The target is a cytoplasmic protein from Bacillales.

Target sequence: MSTDTLERLYQLIAEKLVEIIPDEWKKIYLYAEILSDSRTIYFYYESQTLNRLVYSHNIPETYEVEESIYNDMLSELGQYFDALHAESKKISLEDWSSLTMYLDNTGKFSIDFDYKGKYKLGLGLQKVVWKYEVLGIYPSDEYYQKKLDDYLKNQEHN

Starting minibinder sequence: MSDFSDVTFSDAQSELLRRMARNGASREELLAQLRRFFPNALRAVVRESPSGDLWLLASASKRDPKTNKRRVEFLNLPKN

Predicted complex (target, then binder):
Amino acid sequence: MSTDTLERLYQLIAEKLVEIIPDEWKKIYLYAEILSDSRTIYFYYESQTLNRLVYSHNIPETYEVEESIYNDMLSELGQYFDALHAESKKISLEDWSSLTMYLDNTGKFSIDFDYKGKYKLGLGLQKVVWKYEVLGIYPSDEYYQKKLDDYLKNQEHN
Amino acid sequence: MSDFSDVTFSDAQSELLRRMARNGASREELLAQLRRFFPNALRAVVRESPSGDLWLLASASKRDPKTNKRRVEFLNLPKN
């Protein structure tokens, strides 16, 4: 019974994510962070029509989607991640704080649950680190270039 | 001993499972093959969606020691 709930949530998340994207895509990269008092969700996808990565929060501008419609769909996706976190905690699969999700157009779907608490880096640096580690994107801003380089240097010593 | 990627579907594994599904393999046959690919997975599940698609799931038994992350892998097999 309870394991069916997890599998259903995974399916709902994948289906909602596909619904949000008003385009054909090759691969989707999603970050979700669920804390006691906050939720952060964003993703990038490889657009087949635009032939580039598209940032999720640029969807309204990029495709002329009403911002309120996009925000509603993102909120629904967030509710599924809230439920996933709650169900994971309920059945003792450990209290993860964030995850990275990969979905490709061949039907492969991966979730990496993270327990290290990268949210402690602060919103700006956390996203910069994630974009570098997951997407291979080095920041263009010199302040964050230095912050990222320092972060990577510390990871080598650990 | 297993690393973070021990439940990751290779292209060859994915293609075999797709071929089995196209050829009418039962959910039990697909599950057996999934378990052969990932004998140490914490969970191995085959689930049918309302649309008739099959979802195969395997979850890693251990966290990756370098990253402290635990992986869950899925493969969606559409109904033709």
């Amino acid at each position: 019974m309870s394991t069916d709930t997890l599998e259903r949530l995974y399916q709902l998340i994948a289906e909602k994510l596909v619904e949000i994207i008003p385009d054909e895509w090759k691969k989707i990269y999603l970050y979700a962070e669920i804390l006691s008092d906050s939720r952060t969700i964003y993703f990038y996808y490889e657009s087949q029509t635009l032939n580039r990565l598209v940032y999720s929060h640029n969807i309204p501008e990029t495709y002329e989607v009403e911002e309120s419609i996009y925000n509603d769909m993102l909120s629904e996706l967030g509710q599924y991640f809230d439920a996933l976190h709650a169900e994971s905690k309920k059945i003792s699969l450990e209290d993860w704080s964030s995850l990275t999700m990969y979905l490709d157009n061949t039907g492969k779907f991966s979730i990496d649950f993270d327990y290290k608490g990268k949210y402690k880096l602060g919103l700006g640096l956390q996203k910069v680190v994630w974009k570098y580690e997951v997407l291979g994107i080095y920041p263009s801003d010199e302040y964050y270039q230095k912050k990222l380089d320092d972060y990577l240097k510390n990871q080598e010593h650990n | 001993m297993s690393d973070f990627s021990d439940v990751t579907f290779s292209d060859a594994q994915s293609e075999l499972l797709r071929r089995m599904a196209r050829n009418g393999a039962s959910r039990e046959e697909l599950l057996a093959q999934l378990r052969r690919f990932f004998p140490n997975a914490l969970r191995a599940v085959v689930r049918e969606s309302p649309s008739g698609d099959l979802w195969l799931l395997a979850s890693a038994s251990k966290r990756d020691p370098k990253t402290n992350k635990r992986r869950v892998e899925f493969l969606n097999l559409p109904k033709n």

All structures and binding effects described here are computed predictions, not experimental measurements.

The first trial makes F4L+V72I in the binder, and predicted affinity falls below that of the starting design. Binder Phe4 lies in a loop with no steady target contact. Val72, in the binder's third strand, hydrogen-bonds backbone to backbone with target Ile111 and rests against target Phe113. The variant has no reliable bound pose. The larger isoleucine may crowd the paired strands, but the effects of the two substitutions cannot be separated, and neither is kept.

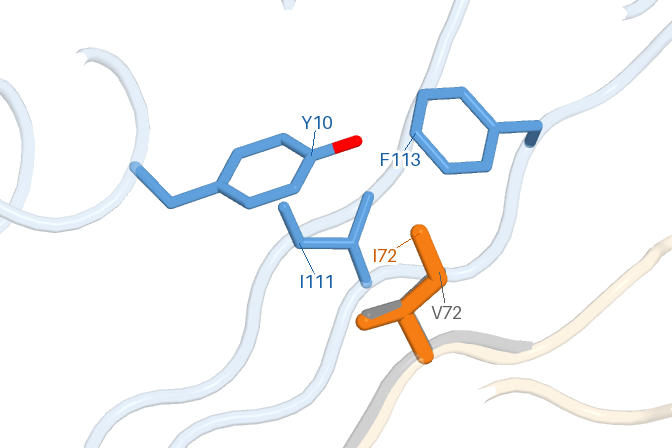
V72I, with the old side chain in gray, the new one in orange, and target Tyr10, Ile111 and Phe113 in blue. Each close-up shows one of several predicted models, with close polar atoms joined by dashes; some don't hold up in repeat predictions, and the text doesn't count them.

With N76I, predicted affinity rises sharply. Either residue at this third-strand position makes a backbone hydrogen bond with target Gly107, but isoleucine also packs against it. Glycine has no side chain, so a nonpolar group may gain by covering its exposed backbone. Elsewhere, binder Arg47 gains contact with target Gln11, while binder Leu75 loses its packing with target Lys108. This becomes the best design so far.

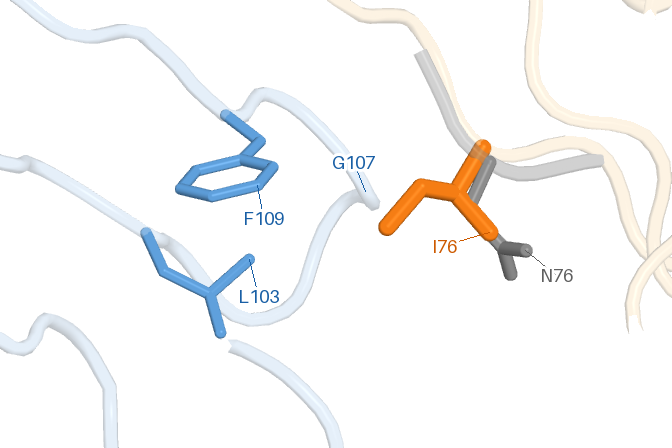
N76I beside target Leu103, Gly107 and Phe109.

F9W+E48L scores far below the best design so far. Binder Phe9, in a loop, only grazes target Lys108, and binder Glu48, in the first strand, only grazes target Gln11. After the substitutions, the binder can no longer be placed with confidence. Such light contacts do not explain so large a loss, and the pair is dropped.

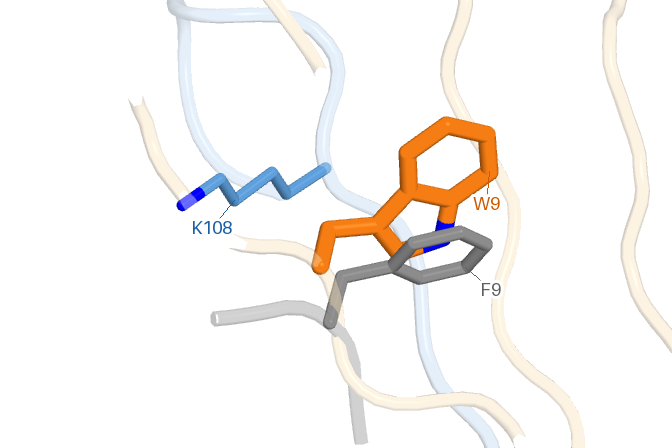
F9W near target Lys108.

The next trial is R71Y, and predicted affinity is much lower. Arg71, in the binder's third strand, forms a salt bridge with target Asp112. Tyrosine is large and can hydrogen-bond, but it has no positive charge to offer the aspartate. The variant yields no dependable pose, so either the lost charge or an awkward fit of the ring could be responsible.

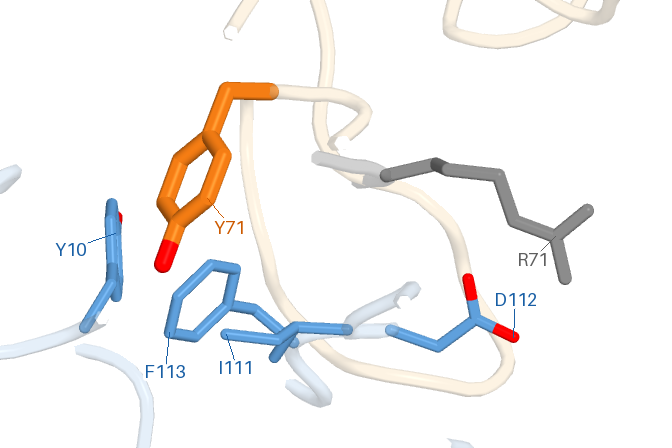
R71Y laid onto the earlier design's pose, with target Tyr10, Ile111, Asp112 and Phe113.

R71A, at the same position, is computed to be strongly unfavorable. Alanine cannot make the salt bridge to target Asp112 either, and the bound arrangement is again uncertain. Because such a small side chain is unlikely to clash, the comparison with tyrosine points to the loss of arginine as the shared problem. Arg71 stays.

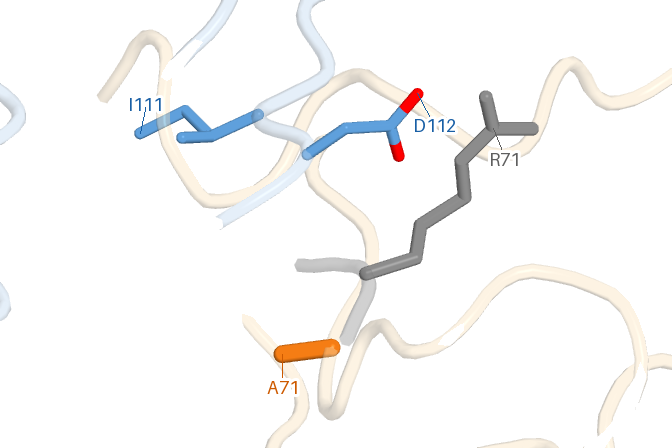
R71A opposite target Ile111 and Asp112.

R47S+E73H is inferior by the score. Arg47, in the binder's first strand, lies against Glu7, Arg8 and Gln11 of a target helix and hydrogen-bonds to Gln11. Serine keeps a hydrogen bond to Gln11 and removes a positive charge from beside Arg8, but gives up the packing. In the binder's third strand, His73 rests on target Ser110 just as Glu73 does. Reduced coverage of the helix is a plausible cost, although the histidine may contribute too. Neither substitution is carried forward.

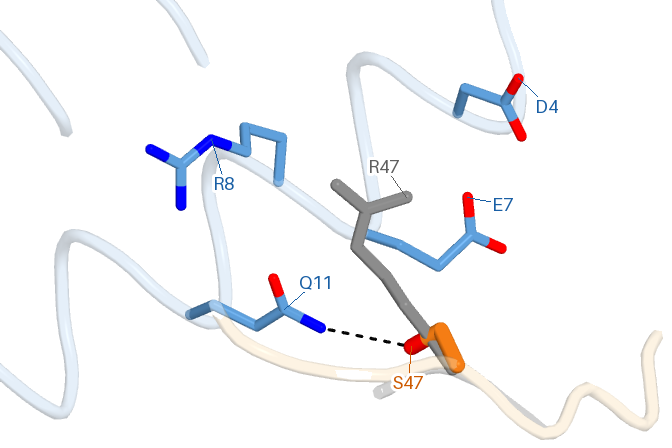
R47S facing target Asp4, Glu7, Arg8 and Gln11.

For F74M, predicted affinity is much higher. Phe74, in the binder's third strand, packs against target Tyr10 and Phe109 and shares a backbone hydrogen bond with Phe109. Methionine preserves all of this and also reaches target Ile111, a contact that phenylalanine makes in the starting design but lacks after N76I. A flexible nonpolar chain may fit this hydrophobic patch better than a rigid ring.

Nearby, binder Glu73 regains a hydrogen bond to target Ser110, and binder Leu75 again meets target Lys108. Binder Arg47 moves away from target Arg8 and loses its hydrogen bond to target Gln11. F74M joins N76I in the best design so far.

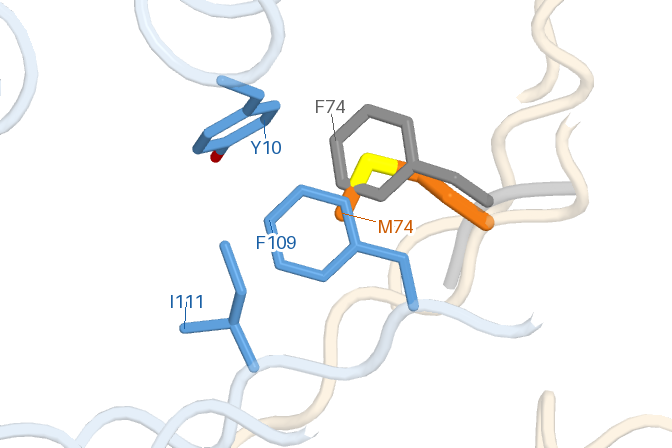
F74M among target Tyr10, Phe109 and Ile111.

Predicted affinity falls with N68K. Asn68 sits in a binder loop that brushes the target from Phe113 to Lys116, and lysine retains only faint contact with Tyr115 and Lys116. Placing a positive charge near target Lys116 may be repulsive, though contacts this light make that explanation tentative. Asparagine is retained.

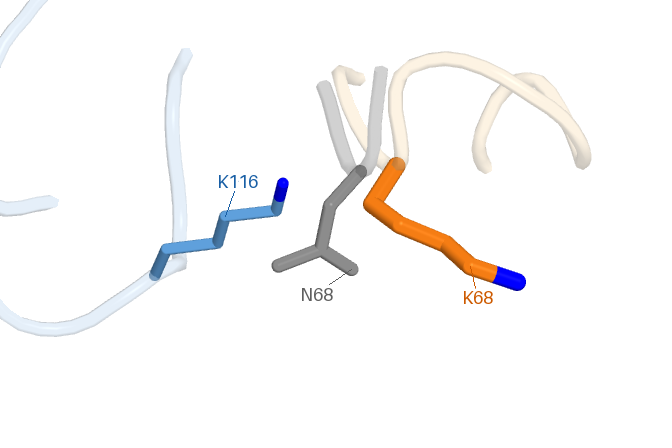
N68K near target Lys116.

R71F scores far below the best design so far. Phenylalanine cannot replace the salt bridge to target Asp112, and no convincing bound pose emerges. A polar ring, a nonpolar ring and a small side chain now give the same result here, which strengthens the inference that the charge pair matters. The binder keeps its arginine.

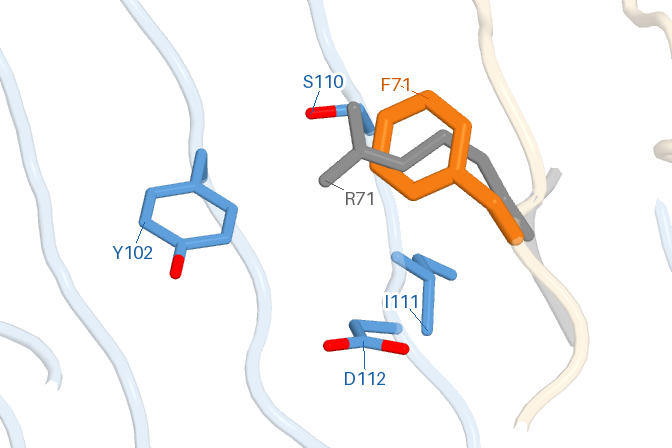
R71F with target Tyr102, Ser110, Ile111 and Asp112.

R43S leaves predicted affinity about the same. Arg43, in the binder's first strand, touches target Thr3 and forms a salt bridge with target Glu7, whereas serine makes no lasting contact. Unlike the bridge at position 71, this one appears dispensable, perhaps because the attraction barely repays the cost of taking the charges out of water and fixing a long side chain in place. With no gain, the substitution is not adopted.

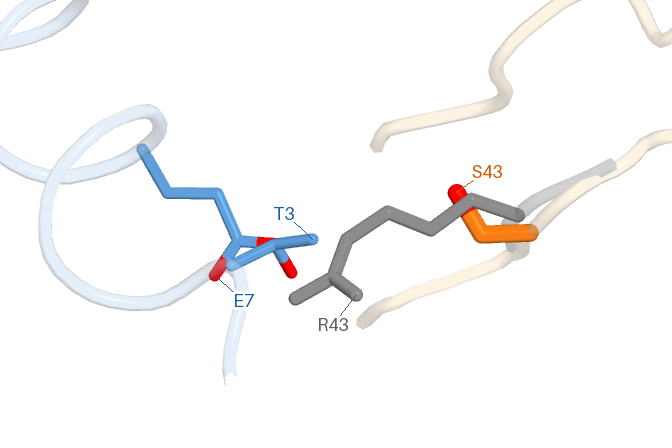
R43S beside target Thr3 and Glu7.

With P50G+R63K, predicted affinity falls steeply. Both positions lie in binder loops. Pro50 lightly touches target Arg8 and Gln11, and glycine has no steady contact. Lys63 preserves both the salt bridge to target Glu94 and the packing against target Tyr115 that arginine provides, and also leans on Glu94. Elsewhere, binder Arg47 regains contact with target Arg8 and a hydrogen bond to target Gln11, while binder Glu73 trades its hydrogen bond to target Ser110 for packing.

These modest shifts do not account for the size of the loss. Exchanging rigid proline for flexible glycine may loosen the loop, but neither substitution is tested alone. Both are discarded.

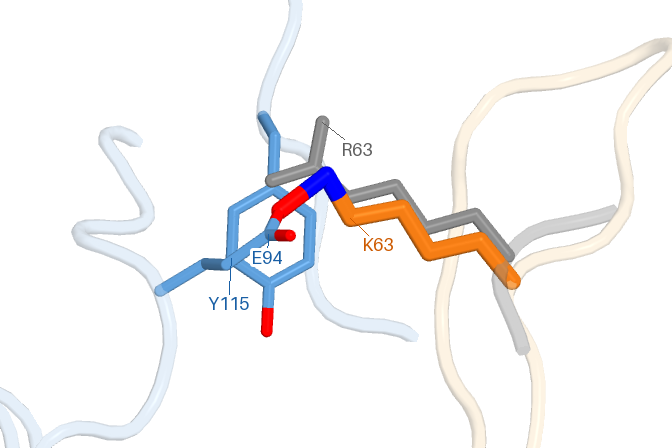
R63K with target Glu94 and Tyr115.

V45R+R47F is superior by the score. Both positions are in the binder's first strand, facing the target helix. Beforehand, Val45 hardly reaches target Glu7, and Arg47 forms a salt bridge with target Asp4. Afterward, Arg45 bridges to both Asp4 and Glu7, while Phe47 lies against target Glu7 and Gln11. Binder Arg43 gives up its own bridge to Glu7.

The pair seems to divide the work, with position 45 matching the acidic residues and position 47 covering the helix without bringing a positive charge near target Arg8. The credit belongs to the combination, and both substitutions enter the best design so far.

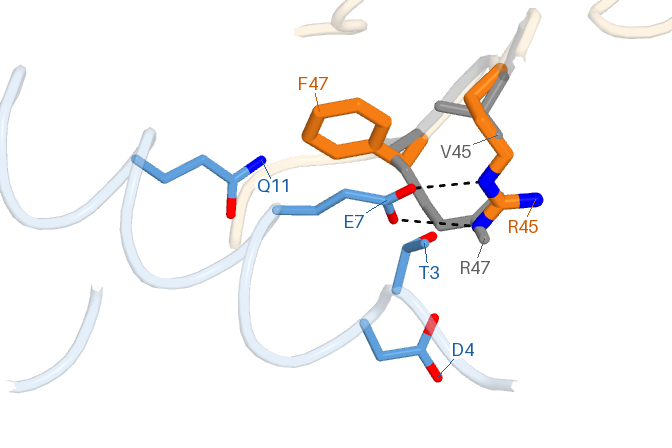
V45R+R47F facing target Thr3, Asp4, Glu7 and Gln11.

S14A is computed to be roughly neutral. In the binder's first helix, serine and alanine alike only skim target Lys108. The serine hydroxyl therefore seems to add little at the interface, and the substitution is not taken up.

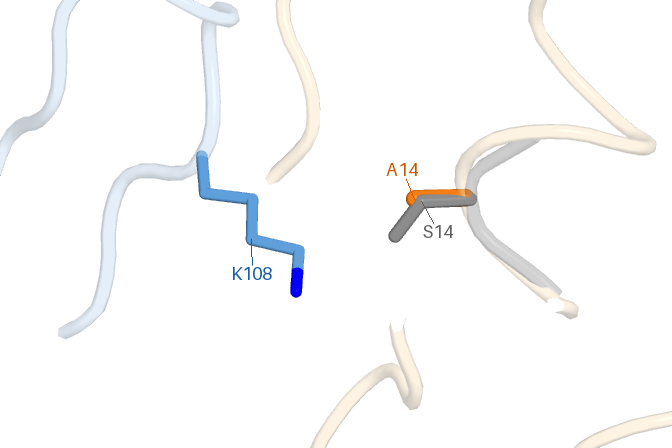
S14A near target Lys108.

N68G scores about level with the best design so far. Like asparagine, glycine in this binder loop makes only glancing contact with target Phe113, Tyr115 and Lys116. Since removing the side chain costs little, the earlier loss with lysine probably reflects what lysine adds, such as charge or length. Asn68 remains.

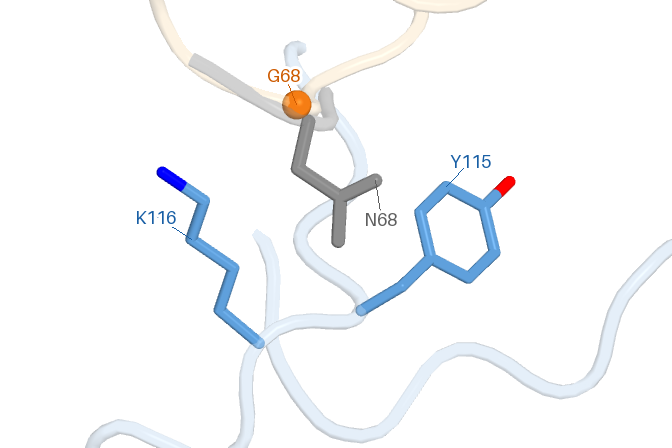
N68G beside target Tyr115 and Lys116.

With R43L, predicted affinity is essentially unchanged. Binder Arg43 now only packs against target Thr3, and leucine makes marginal contact with target Met1 and Thr3. Together with R43S, this suggests a tolerant position at the rim of the interface. The best design so far stays as it is.

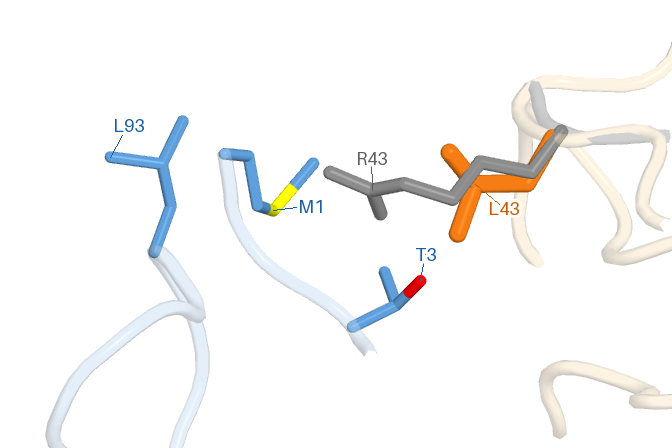
R43L with target Met1, Thr3 and Leu93.

L75F is computed to be unfavorable. Leu75, in the binder's third strand, rests on target Lys108. Phenylalanine keeps that contact and adds target Gly107, but Arg18 in the binder's first helix loses a hydrogen bond to target Thr106. The larger ring may disturb this polar contact by more than its extra packing is worth, so leucine is kept.

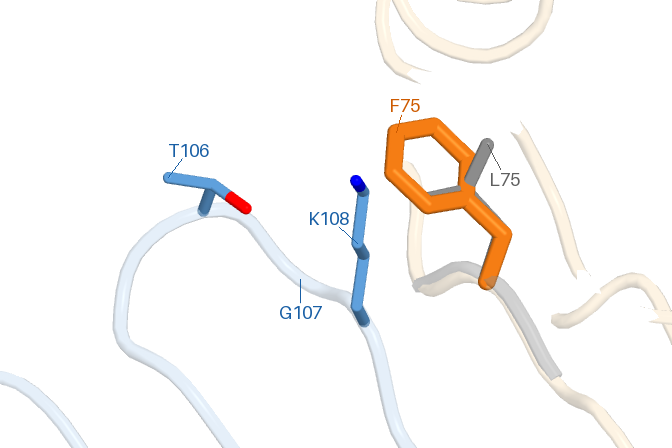
L75F beside target Thr106, Gly107 and Lys108.

The best design overall carries V45R+R47F+F74M+N76I. Its predicted affinity is much higher than that of the starting design, and its interface is modelled with confidence.

Final sequence: MSDFSDVTFSDAQSELLRRMARNGASREELLAQLRRFFPNALRARVFESPSGDLWLLASASKRDPKTNKRRVEMLILPKN

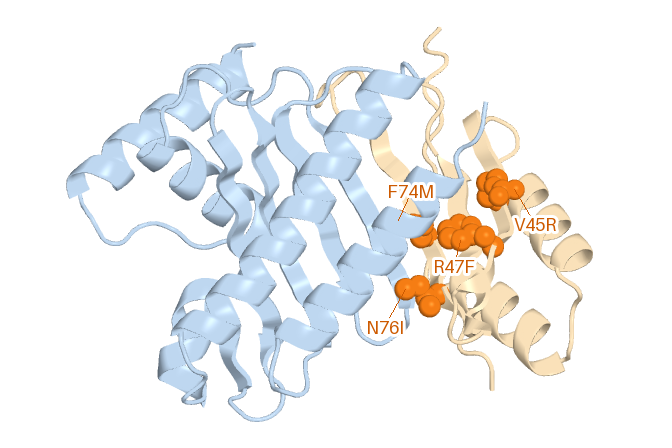
The final complex, with the target in pale blue, the binder in pale orange, and the side chains of V45R+R47F+F74M+N76I as orange spheres.

The predictions favor a binder whose third strand pairs with the target's strand, through backbone hydrogen bonds from binder positions 70, 72, 74 and 76 to target Phe113, Ile111, Phe109 and Gly107. The largest predicted gains come from side chains along this pairing: flexible, nonpolar methionine at 74 against target Tyr10, Phe109 and Ile111, and isoleucine at 76 over target Gly107. Arginine is strongly preferred at 71, opposite target Asp112. Against the target helix, the favored combination is a positive side chain at 45 for Asp4 and Glu7 with an aromatic one at 47 over Glu7 and Gln11.

Other modelled contacts support this core, although no trial changes these residues singly. Binder Trp55 and Leu57 cover target Tyr10, binder Asp11 and Arg63 pair with target Lys108 and Glu94 respectively, and binder Arg18 hydrogen-bonds to target Thr106. The binder tolerates alanine at 14, serine or leucine at 43, and glycine at 68, without predicted benefit.

The predictions argue against uncharged replacements for Arg71, lysine at 68 and phenylalanine at 75. They also disfavor F4L+V72I, F9W+E48L, R47S+E73H and P50G+R63K, each judged only as a pair.